An isoleucine on an exposed strand, with an arginine and an aspartate close by on the same face, marked the binding site on the target, a fibronectin type-III domain-containing protein from Lentimicrobium sp. The starting design was a largely helical minibinder of 81 residues. All structures were computed, and every verdict on binding is a prediction from a modelled interface, with nothing measured.

Target sequence: MTGKAASLPVIDDVDVVIDGGTATISANITPGNASTIVGLQHGATNEYGTDTRSEESPLSGYETVRDEWEITGLLPGTYHYMIYATNALGTAETEDLTFEII

Starting binder sequence: QSVSFAGMEFESLEEFKEFIRAAAKASGKPEEYKEIAEELAELAEKYLSEGRREEFFEFFLEPRYFNFWMILWRYYRRLRR

A model of the two together, with the target as the first chain:
């Protein structure tokens, strides 16, 4: 007896690792048993400016996947990002997050 | 009849179709997205009028429409209070 198990996507365990001018951002994405677009918005302001679909997108099924983005060539400064995951039921998104390149 | 799609809510399908068009105009590249918006408004009429939300959503997985999803969602977030 399987029900309709589609649900909103879940994003958790967001992390960023800085190495010089490179930021590696990662997060756990659970698709909720529906086709799911996953993307990262990032840039020098909280309006971002760059939208990057994860290489693993679209996701499907129930299994949590660790998505990762690498941003290289960054000059020193404060950067903003947010991760979103969307299926036909809705969109999960993180709050505006920041990291610094020294 | 109200429309709920991918976390966005509208009072009618016509309101959603106009929202798609408005998002293209507000996008910073309105001429680039004008045709895409009209195509998506037609697809929304075809699929959402029959409750076929998942099939309509799958068009956004195609390369032609994928970038417009980000425009549409960003526009919705901007107008949300």
């Amino acid at each position: 007896m399987t029900g309709k198990a589609a649900s909103l996507p879940v994003i958790d365990d967001v992390d960023v690792v800085i190495d010089g001018g490179t930021a590696t951002i990662s997060a756990n994405i659970t698709p909720g048993n529906a086709s799911t677009i996953v993307g990262l918005q990032h840039g020098a302001t909280n309006e971002y400016g760059t939208d990057t679909r994860s290489e693993e997108s679209p996701l499907s099924g129930y299994e949590t996947v660790r998505d990762e983005w690498e941003i290289t060539g960054l000059l020193p400064g404060t950067y903003h990002y947010m991760i979103y995951a969307t299926n036909a039921l809705g969109t999960a998104e993180t709050e505006d997050l920041t990291f610094e390149i020294i | 009849q109200s429309v709920s799609f991918a976390g966005m809510e509208f009072e009618s399908l016509e309101e959603f179709k106009e929202f798609i068009r408005a998002a293209a105009k507000a996008s910073g590249k309105p001429e680039e997205y004008k045709e895409i918006a009209e195509e998506l408004a037609e697809l929304a009429e075809k699929y959402l009028s029959e409750g076929r939300r998942e099939e309509f959503f799958e068009f956004f997985l195609e390369p032609r429409y994928f970038n417009f999803w980000m425009i549409l969602w960003r526009y919705y977030r901007r107008l949300r209070r």

That isoleucine was the target's Ile37. The binder reached it with Phe57 and Leu61 from its third helix and Phe66 and Trp69 from its fourth. The fourth helix continued across the target's Asp51, Thr91 and Glu93, while a binder loop at Ala6 and Gly7 hydrogen-bonded to the backbone of the target's Ala88 and Leu89. Each mutant was made from the baseline, the best design up to that point, and compared with it. All edits were to the binder.

In the Phe57Tyr + Arg77Phe mutant, predicted binding was weaker than in the baseline. Phe57 had rested on the target's Ile37, Thr86, Asn87 and Ala88, and Arg77 had formed a salt bridge with its Glu93. The mutant could not be placed reliably on the target. A hydroxyl added in a close-fitting spot or the loss of the positive charge could each have been responsible.

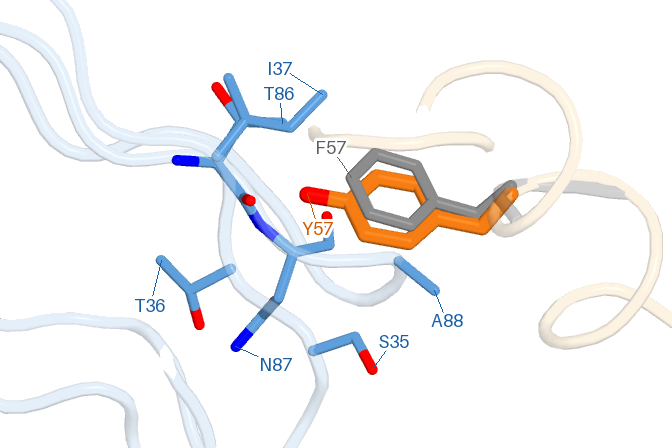
Phe57Tyr, laid onto the earlier design's pose near the target's Ile37, Thr86, Asn87 and Ala88, with the old side chain gray, the new one orange and target residues blue. Only one of the repeated predictions is pictured each time, with dashes for its possible hydrogen bonds; only those that persist from model to model count as bonds in the text.

Glu54Ile + Phe57Trp was predicted to be unfavorable for binding. Glu54, on the third helix, had only grazed the target's Ala88, so it had little direct contact to lose. Tryptophan may have been too bulky for the space Phe57 filled, but no dependable pose emerged to test that idea.

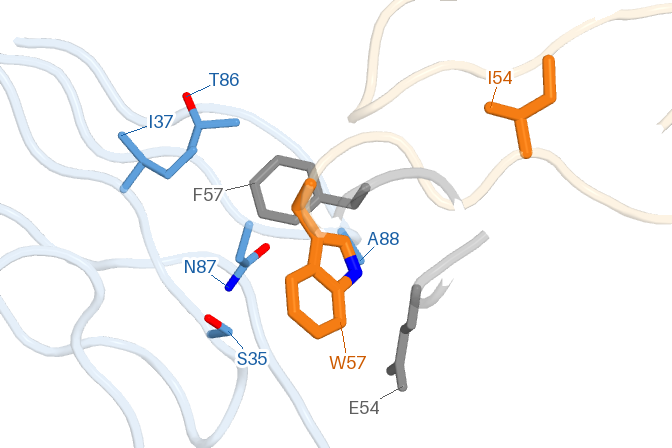
Glu54Ile + Phe57Trp beside the target's Ile37, Thr86, Asn87 and Ala88.

Introducing Ala6Gly + Glu54Ile lowered the predicted affinity, and the binding geometry became uncertain. Ala6 had made its hydrogen bonds to the target's Ala88 and Thr91 through its backbone. Glycine can make the same bonds, but its flexibility may have loosened the loop. Glu54Ile, shared with the previous mutant, was also a suspect.

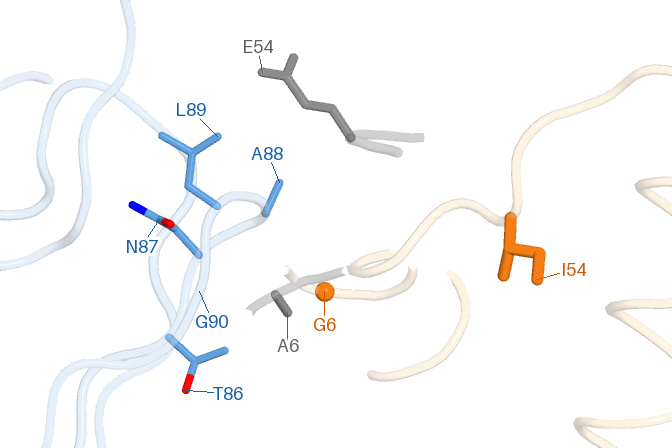
Ala6Gly + Glu54Ile with the target's residues Thr86 to Gly90.

Phe57Leu + Arg74Gly appeared neutral in the model, so the baseline stayed. Leu57 kept the target's Ile37 and Asn87 but lost Thr86 and Ala88, and Gly74, on the fourth helix, gave up the salt bridge to its Asp51. New hydrogen bonds may have compensated: the binder's Glu54 reached the backbone of the target's Ser35, and the backbones of its Phe60 and Phe66 bonded to the target's Arg53.

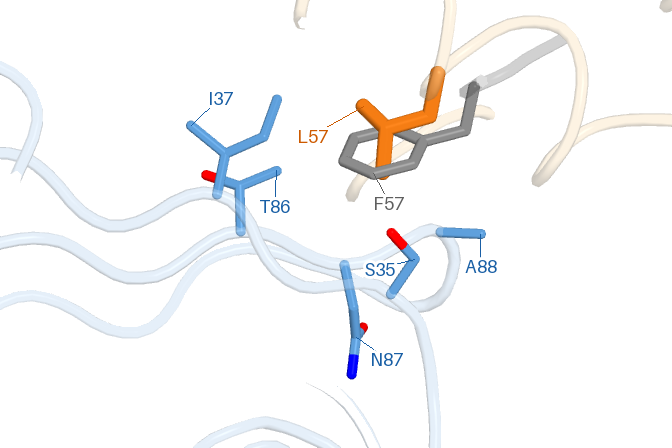
Phe57Leu among the target's Ser35, Ile37, Thr86, Asn87 and Ala88.

When Glu54Trp + Leu61Gln was introduced, predicted binding was essentially unchanged, and neither edit was kept. Leu61 had lain against the target's Ile37 and Pro58. Glutamine held on to Pro58 and exchanged the Ile37 contact for a hydrogen bond to Ser35. Trp54 settled on the target's Ala88 and Leu89, and the backbone of the binder's Phe66 bonded to the target's Arg53. Gains and losses seemed to cancel.

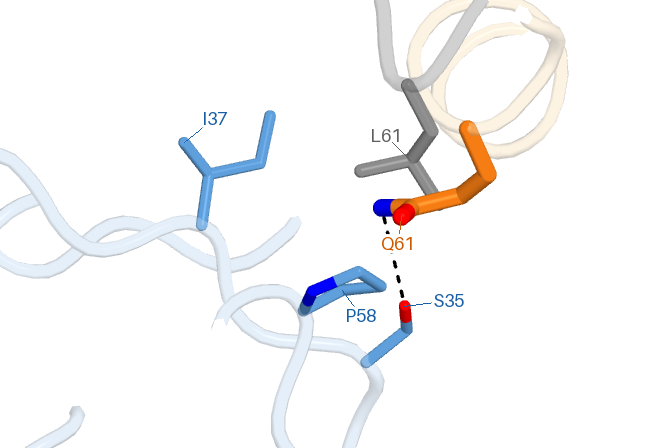
Leu61Gln near the target's Ser35, Ile37 and Pro58.

Arg74Met tightened the binder's modelled hold on the target and became the baseline. The salt bridge to the target's Asp51 disappeared, and methionine lay against its Gln41 and Met82 instead. An exposed ion pair competes with water and often contributes little, so covering this patch with a flexible nonpolar chain was probably worth more.

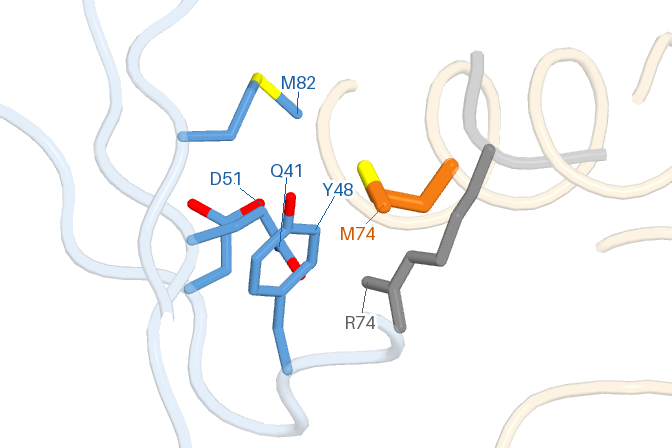
Arg74Met with the target's Gln41, Tyr48, Asp51 and Met82.

In the Ala6Trp + Arg77Lys mutant, the computed interaction was weaker than in the new baseline, with no trustworthy placement. Tryptophan may have crowded the close backbone approach of position 6 to the target's Ala88. Lysine preserved the charge at 77, but it is shorter than the arginine, which by then touched the target's Met82 as well as Glu93.

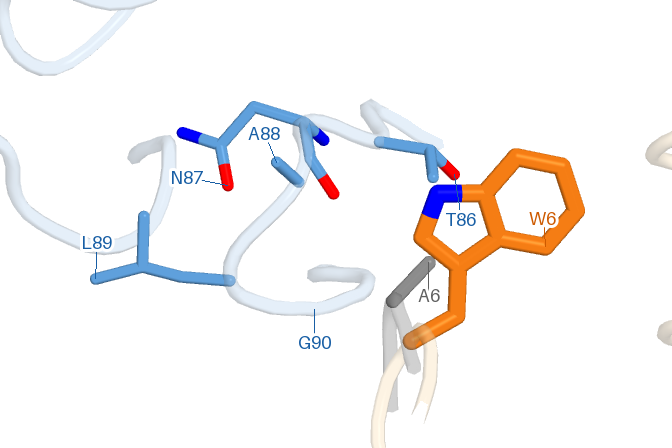
Ala6Trp beside the target's residues Thr86 to Gly90.

Glu54Gln + Leu61Gly was unfavorable for predicted binding, and the model settled on no clear arrangement. The edit at 54 was a mild one at the rim. Glycine, however, removed the whole side chain that had covered the target's Ile37 and Pro58, and it tends to destabilize helices, making it the likelier cause.

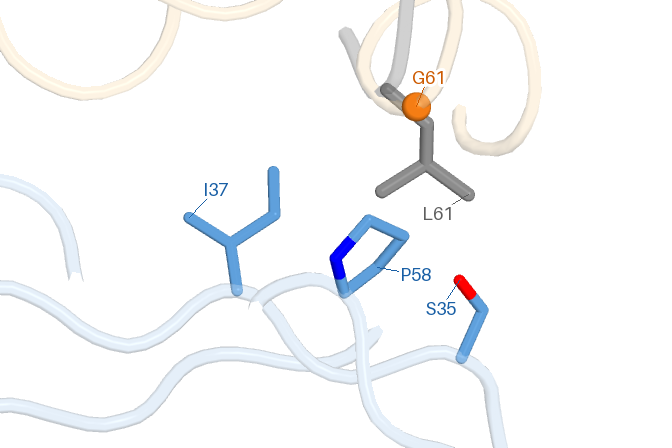
Leu61Gly opposite the target's Ser35, Ile37 and Pro58.

Introducing Gly7Asn + Met74Asn reduced the expected affinity and left the pose in doubt. Gly7 had skimmed the target's Leu89, Gly90 and Thr91, where a side chain might not have fitted. Asn74 was short and polar, and presumably could not reproduce methionine's packing on the target's Gln41 and Met82. The two effects could not be separated.

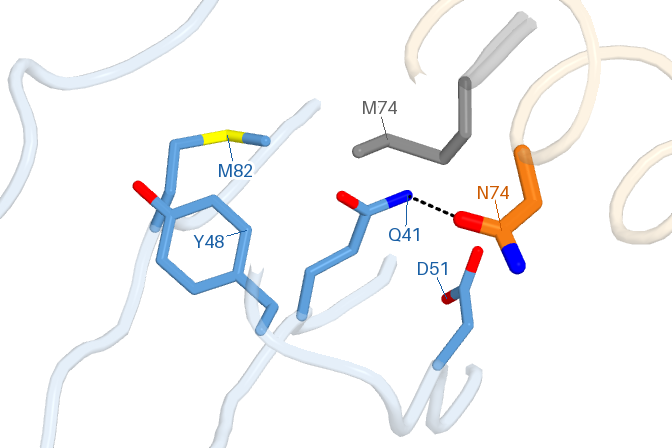
Met74Asn near the target's Gln41, Tyr48, Asp51 and Met82.

Phe5Tyr + Glu54Asp appeared to compromise modelled binding, and no convincing complex formed. Phe5, on the binder's first strand, and Glu54 had each only brushed the target's Ala88. Such faint contacts did not explain the loss from two conservative edits.

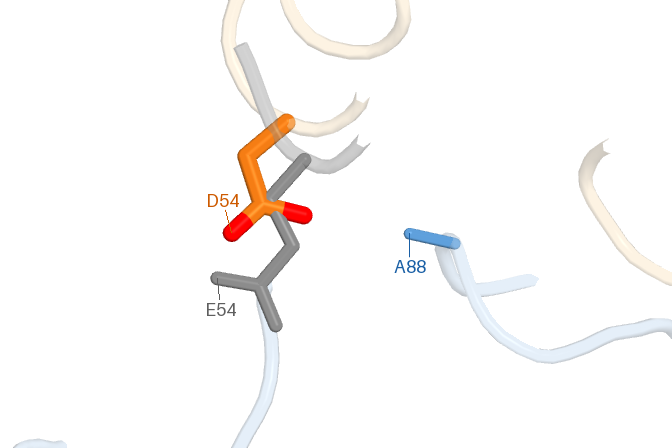
Glu54Asp next to the target's Ala88.

When Trp69Val + Arg77Glu was introduced, predicted binding weakened and the binder's position became unreliable. Valine offered much less surface than the indole that had covered the target's Ile37 and Thr86. Glutamate put a negative charge where arginine had paired with the target's Glu93. Either a gap or charge repulsion could have sufficed.

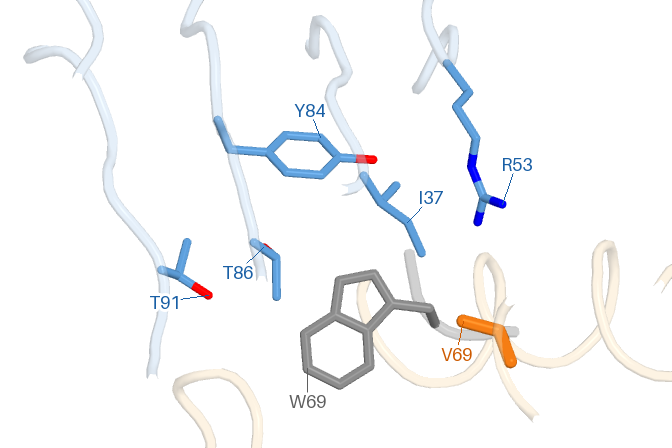
Trp69Val with the target's Ile37, Arg53, Tyr84, Thr86 and Thr91.

Ala41Ile + Phe66Tyr left the predicted hold tighter, and both edits were carried forward. Phe66 had been touching only the target's Arg53 in the baseline, whereas Tyr66 reached Ile37 too. Position 41, on the binder's second helix, made no lasting target contact before or after. The wider packing was the visible gain, although Ile41 might have helped by steadying the binder's fold.

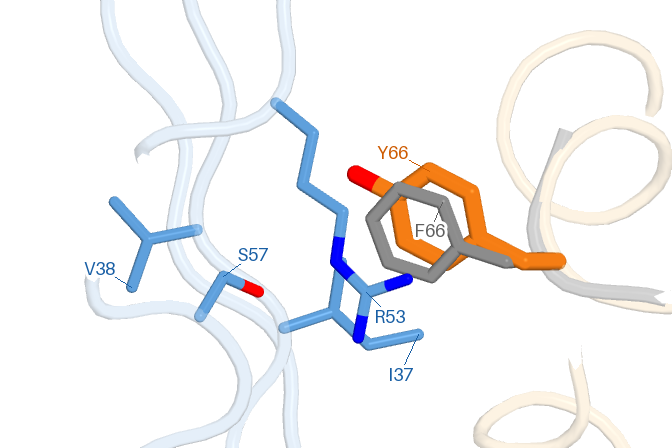
Phe66Tyr near the target's Ile37, Val38, Arg53 and Ser57.

In the Phe57Leu mutant, this time with no accompanying edit, predicted binding was weaker than in the baseline. Leucine retained the target's Thr86 and Asn87 but lost Ile37 and Ala88. As in the earlier, neutral pairing with Arg74Gly, it covered only part of the ring's footprint, and here no new hydrogen bonds appeared to make up for that.

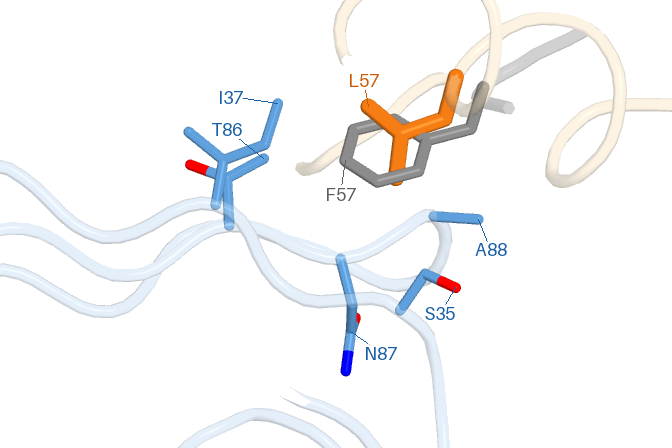
Phe57Leu with the target's Ser35, Ile37, Thr86, Asn87 and Ala88.

Tyr66Phe + Trp73Arg was strongly unfavorable for computed binding and yielded no credible pose. Trp73, on the fourth helix, had lain over the target's Thr91 and Glu93 and hydrogen-bonded to the latter. Phenylalanine had already worked at 66 in earlier baselines, so suspicion fell mainly on losing the broad indole, even though arginine's charge might have suited Glu93.

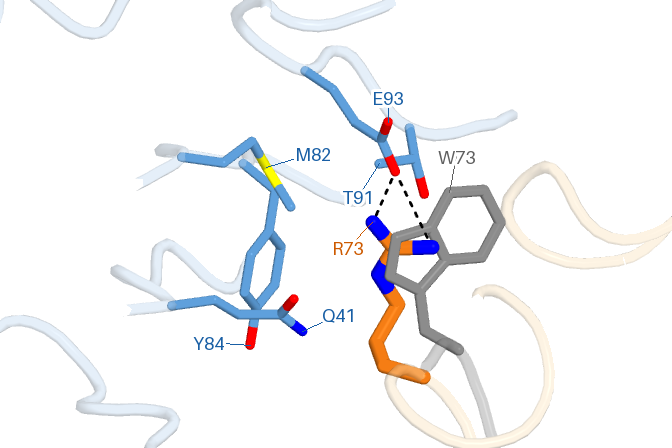
Trp73Arg facing the target's Gln41, Met82, Tyr84, Thr91 and Glu93.

Introducing Phe60Met + Arg77Lys lowered the modelled affinity. Position 60, on the third helix, made only glancing contact with the target's Ile37 either way. Lys77 kept the salt bridge to the target's Glu93 but lost arginine's packing on Met82 and Glu93, and the binder's Trp73 lost its hydrogen bond to Glu93. This suggested that arginine supplied shape as well as charge, though Met60 may have shared the blame.

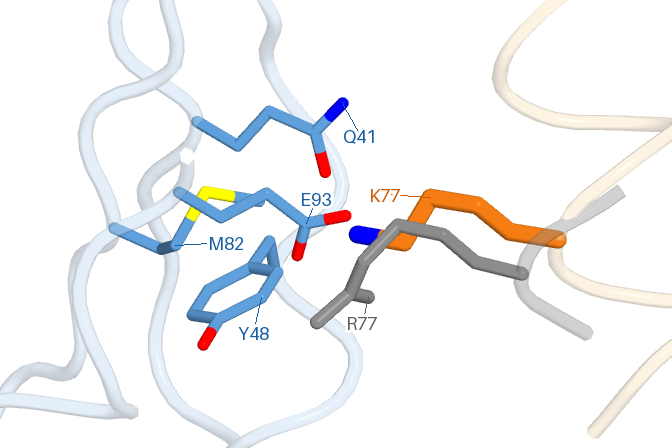
Arg77Lys near the target's Gln41, Tyr48, Met82 and Glu93.

Leu61Lys appeared to compromise predicted binding severely, leaving no well-defined complex. It put a charge where leucine had covered the target's nonpolar Ile37 and Pro58, in the neighborhood of its positive Arg53. Since uncharged glutamine had been tolerated alongside Glu54Trp, the charge probably mattered more than polarity alone.

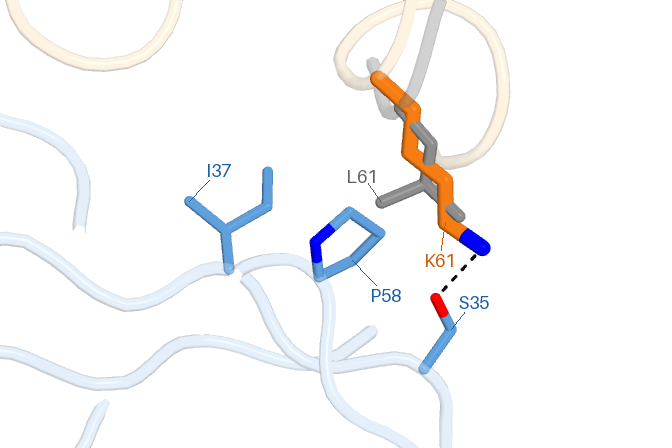
Leu61Lys beside the target's Ser35, Ile37 and Pro58.

When Tyr66Ile + Met70Pro was introduced, predicted binding improved greatly, and the pair entered the baseline. Ile66 stayed on the target's Arg53 but let go of Ile37, while Pro70 rested on its Asp51 as methionine had. The new interaction was a hydrogen bond from the binder's Asn67 to the target's Arg53. Smaller side chains and proline's constrained backbone may have reseated this part of the fourth helix, but neither edit was tested alone.

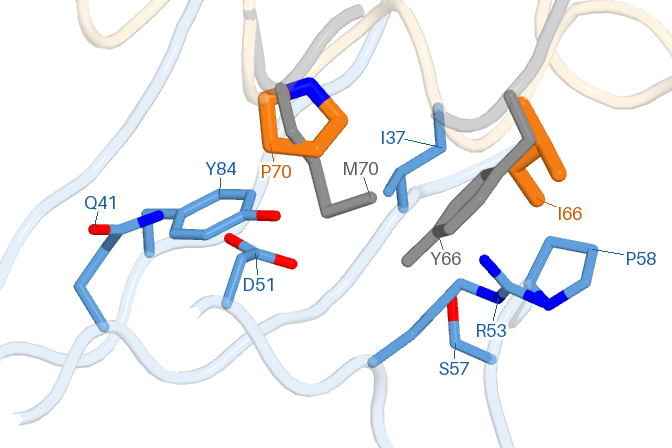
Tyr66Ile + Met70Pro with the target's Ile37, Gln41, Asp51, Arg53 and Pro58.

Ala6Glu left the computed hold much looser. Ala6 had hydrogen-bonded through its backbone to the target's Ala88 and Thr91, whereas Glu6 merely leaned on Ala88. The binder's Trp73 also lost its bond to the target's Glu93, and a new contact between Ile66 and the target's Ile37 did not compensate. The longer, charged side chain probably pushed the loop out of register.

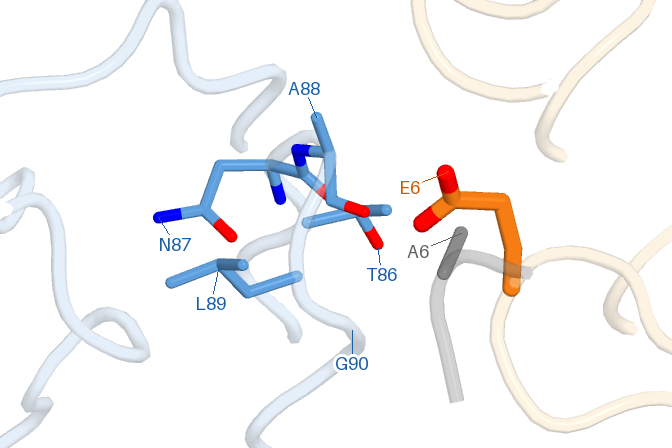
Ala6Glu against the target's residues Thr86 to Gly90.

In the Phe57Met mutant, predicted binding was about as strong as in the baseline, which was retained. Methionine preserved the contacts with the target's Ile37, Thr86, Asn87 and Ala88. The binder's Phe5 and Met74 also picked up packing on the target's Ala88 and Met82, respectively, without a net benefit. Reach and fit seemed to matter more at 57 than aromaticity.

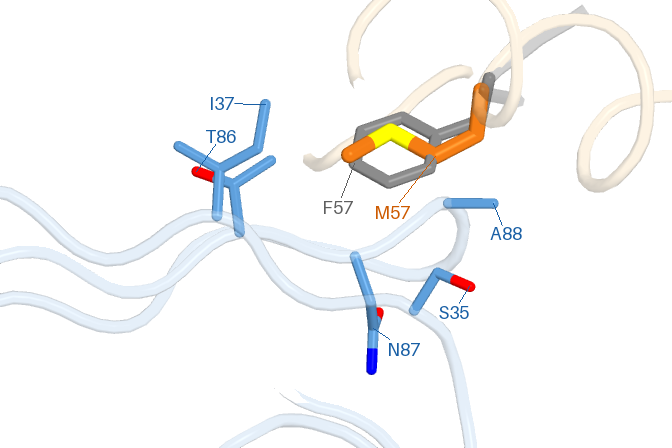
Phe57Met among the target's Ser35, Ile37, Thr86, Asn87 and Ala88.

The best design overall was the one reached with Tyr66Ile + Met70Pro. It differed from the start by Ala41Ile + Phe66Ile + Met70Pro + Arg74Met, had a confidently modelled interface and was predicted to bind far better.

Final binder sequence: QSVSFAGMEFESLEEFKEFIRAAAKASGKPEEYKEIAEELIELAEKYLSEGRREEFFEFFLEPRYINFWPILWMYYRRLRR

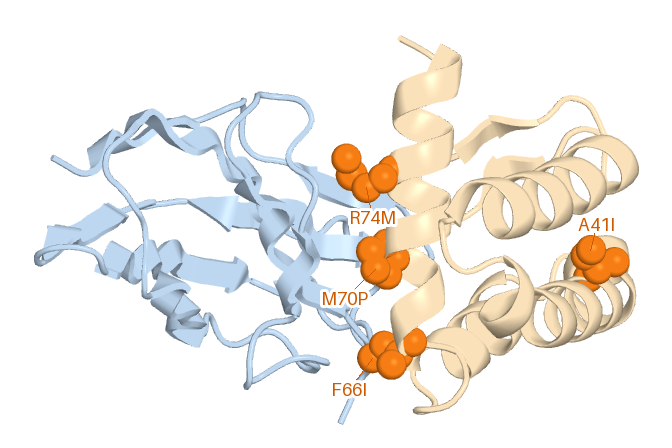
The final complex, with the target pale blue, the binder pale orange and the side chains that differ from the start as orange spheres.

The predictions favored nonpolar cover around the target's Ile37: phenylalanine or methionine at binder position 57, leucine at 61 and tryptophan at 69. Beside that patch, they favored alanine at 6, whose backbone paired with the target's Ala88 and Thr91. Along the fourth helix, they preferred Ile66 and Pro70 as a pair, with Asn67 bonded to the target's Arg53, and methionine at 74 toward its Gln41 and Met82 over a salt bridge to its Asp51. The target's Glu93 was best served by Trp73 and Arg77 together, each supplying both packing and a polar bond.

The clearest things to avoid, each predicted from a single edit, were glutamate at 6, lysine at 61 and leucine at 57. Larger rings at 57, glycine or tryptophan at 6, glycine at 61 and the replacements tried for Trp69, Trp73 and Arg77 also fared poorly in the models, but only in paired edits, so those warnings were less certain.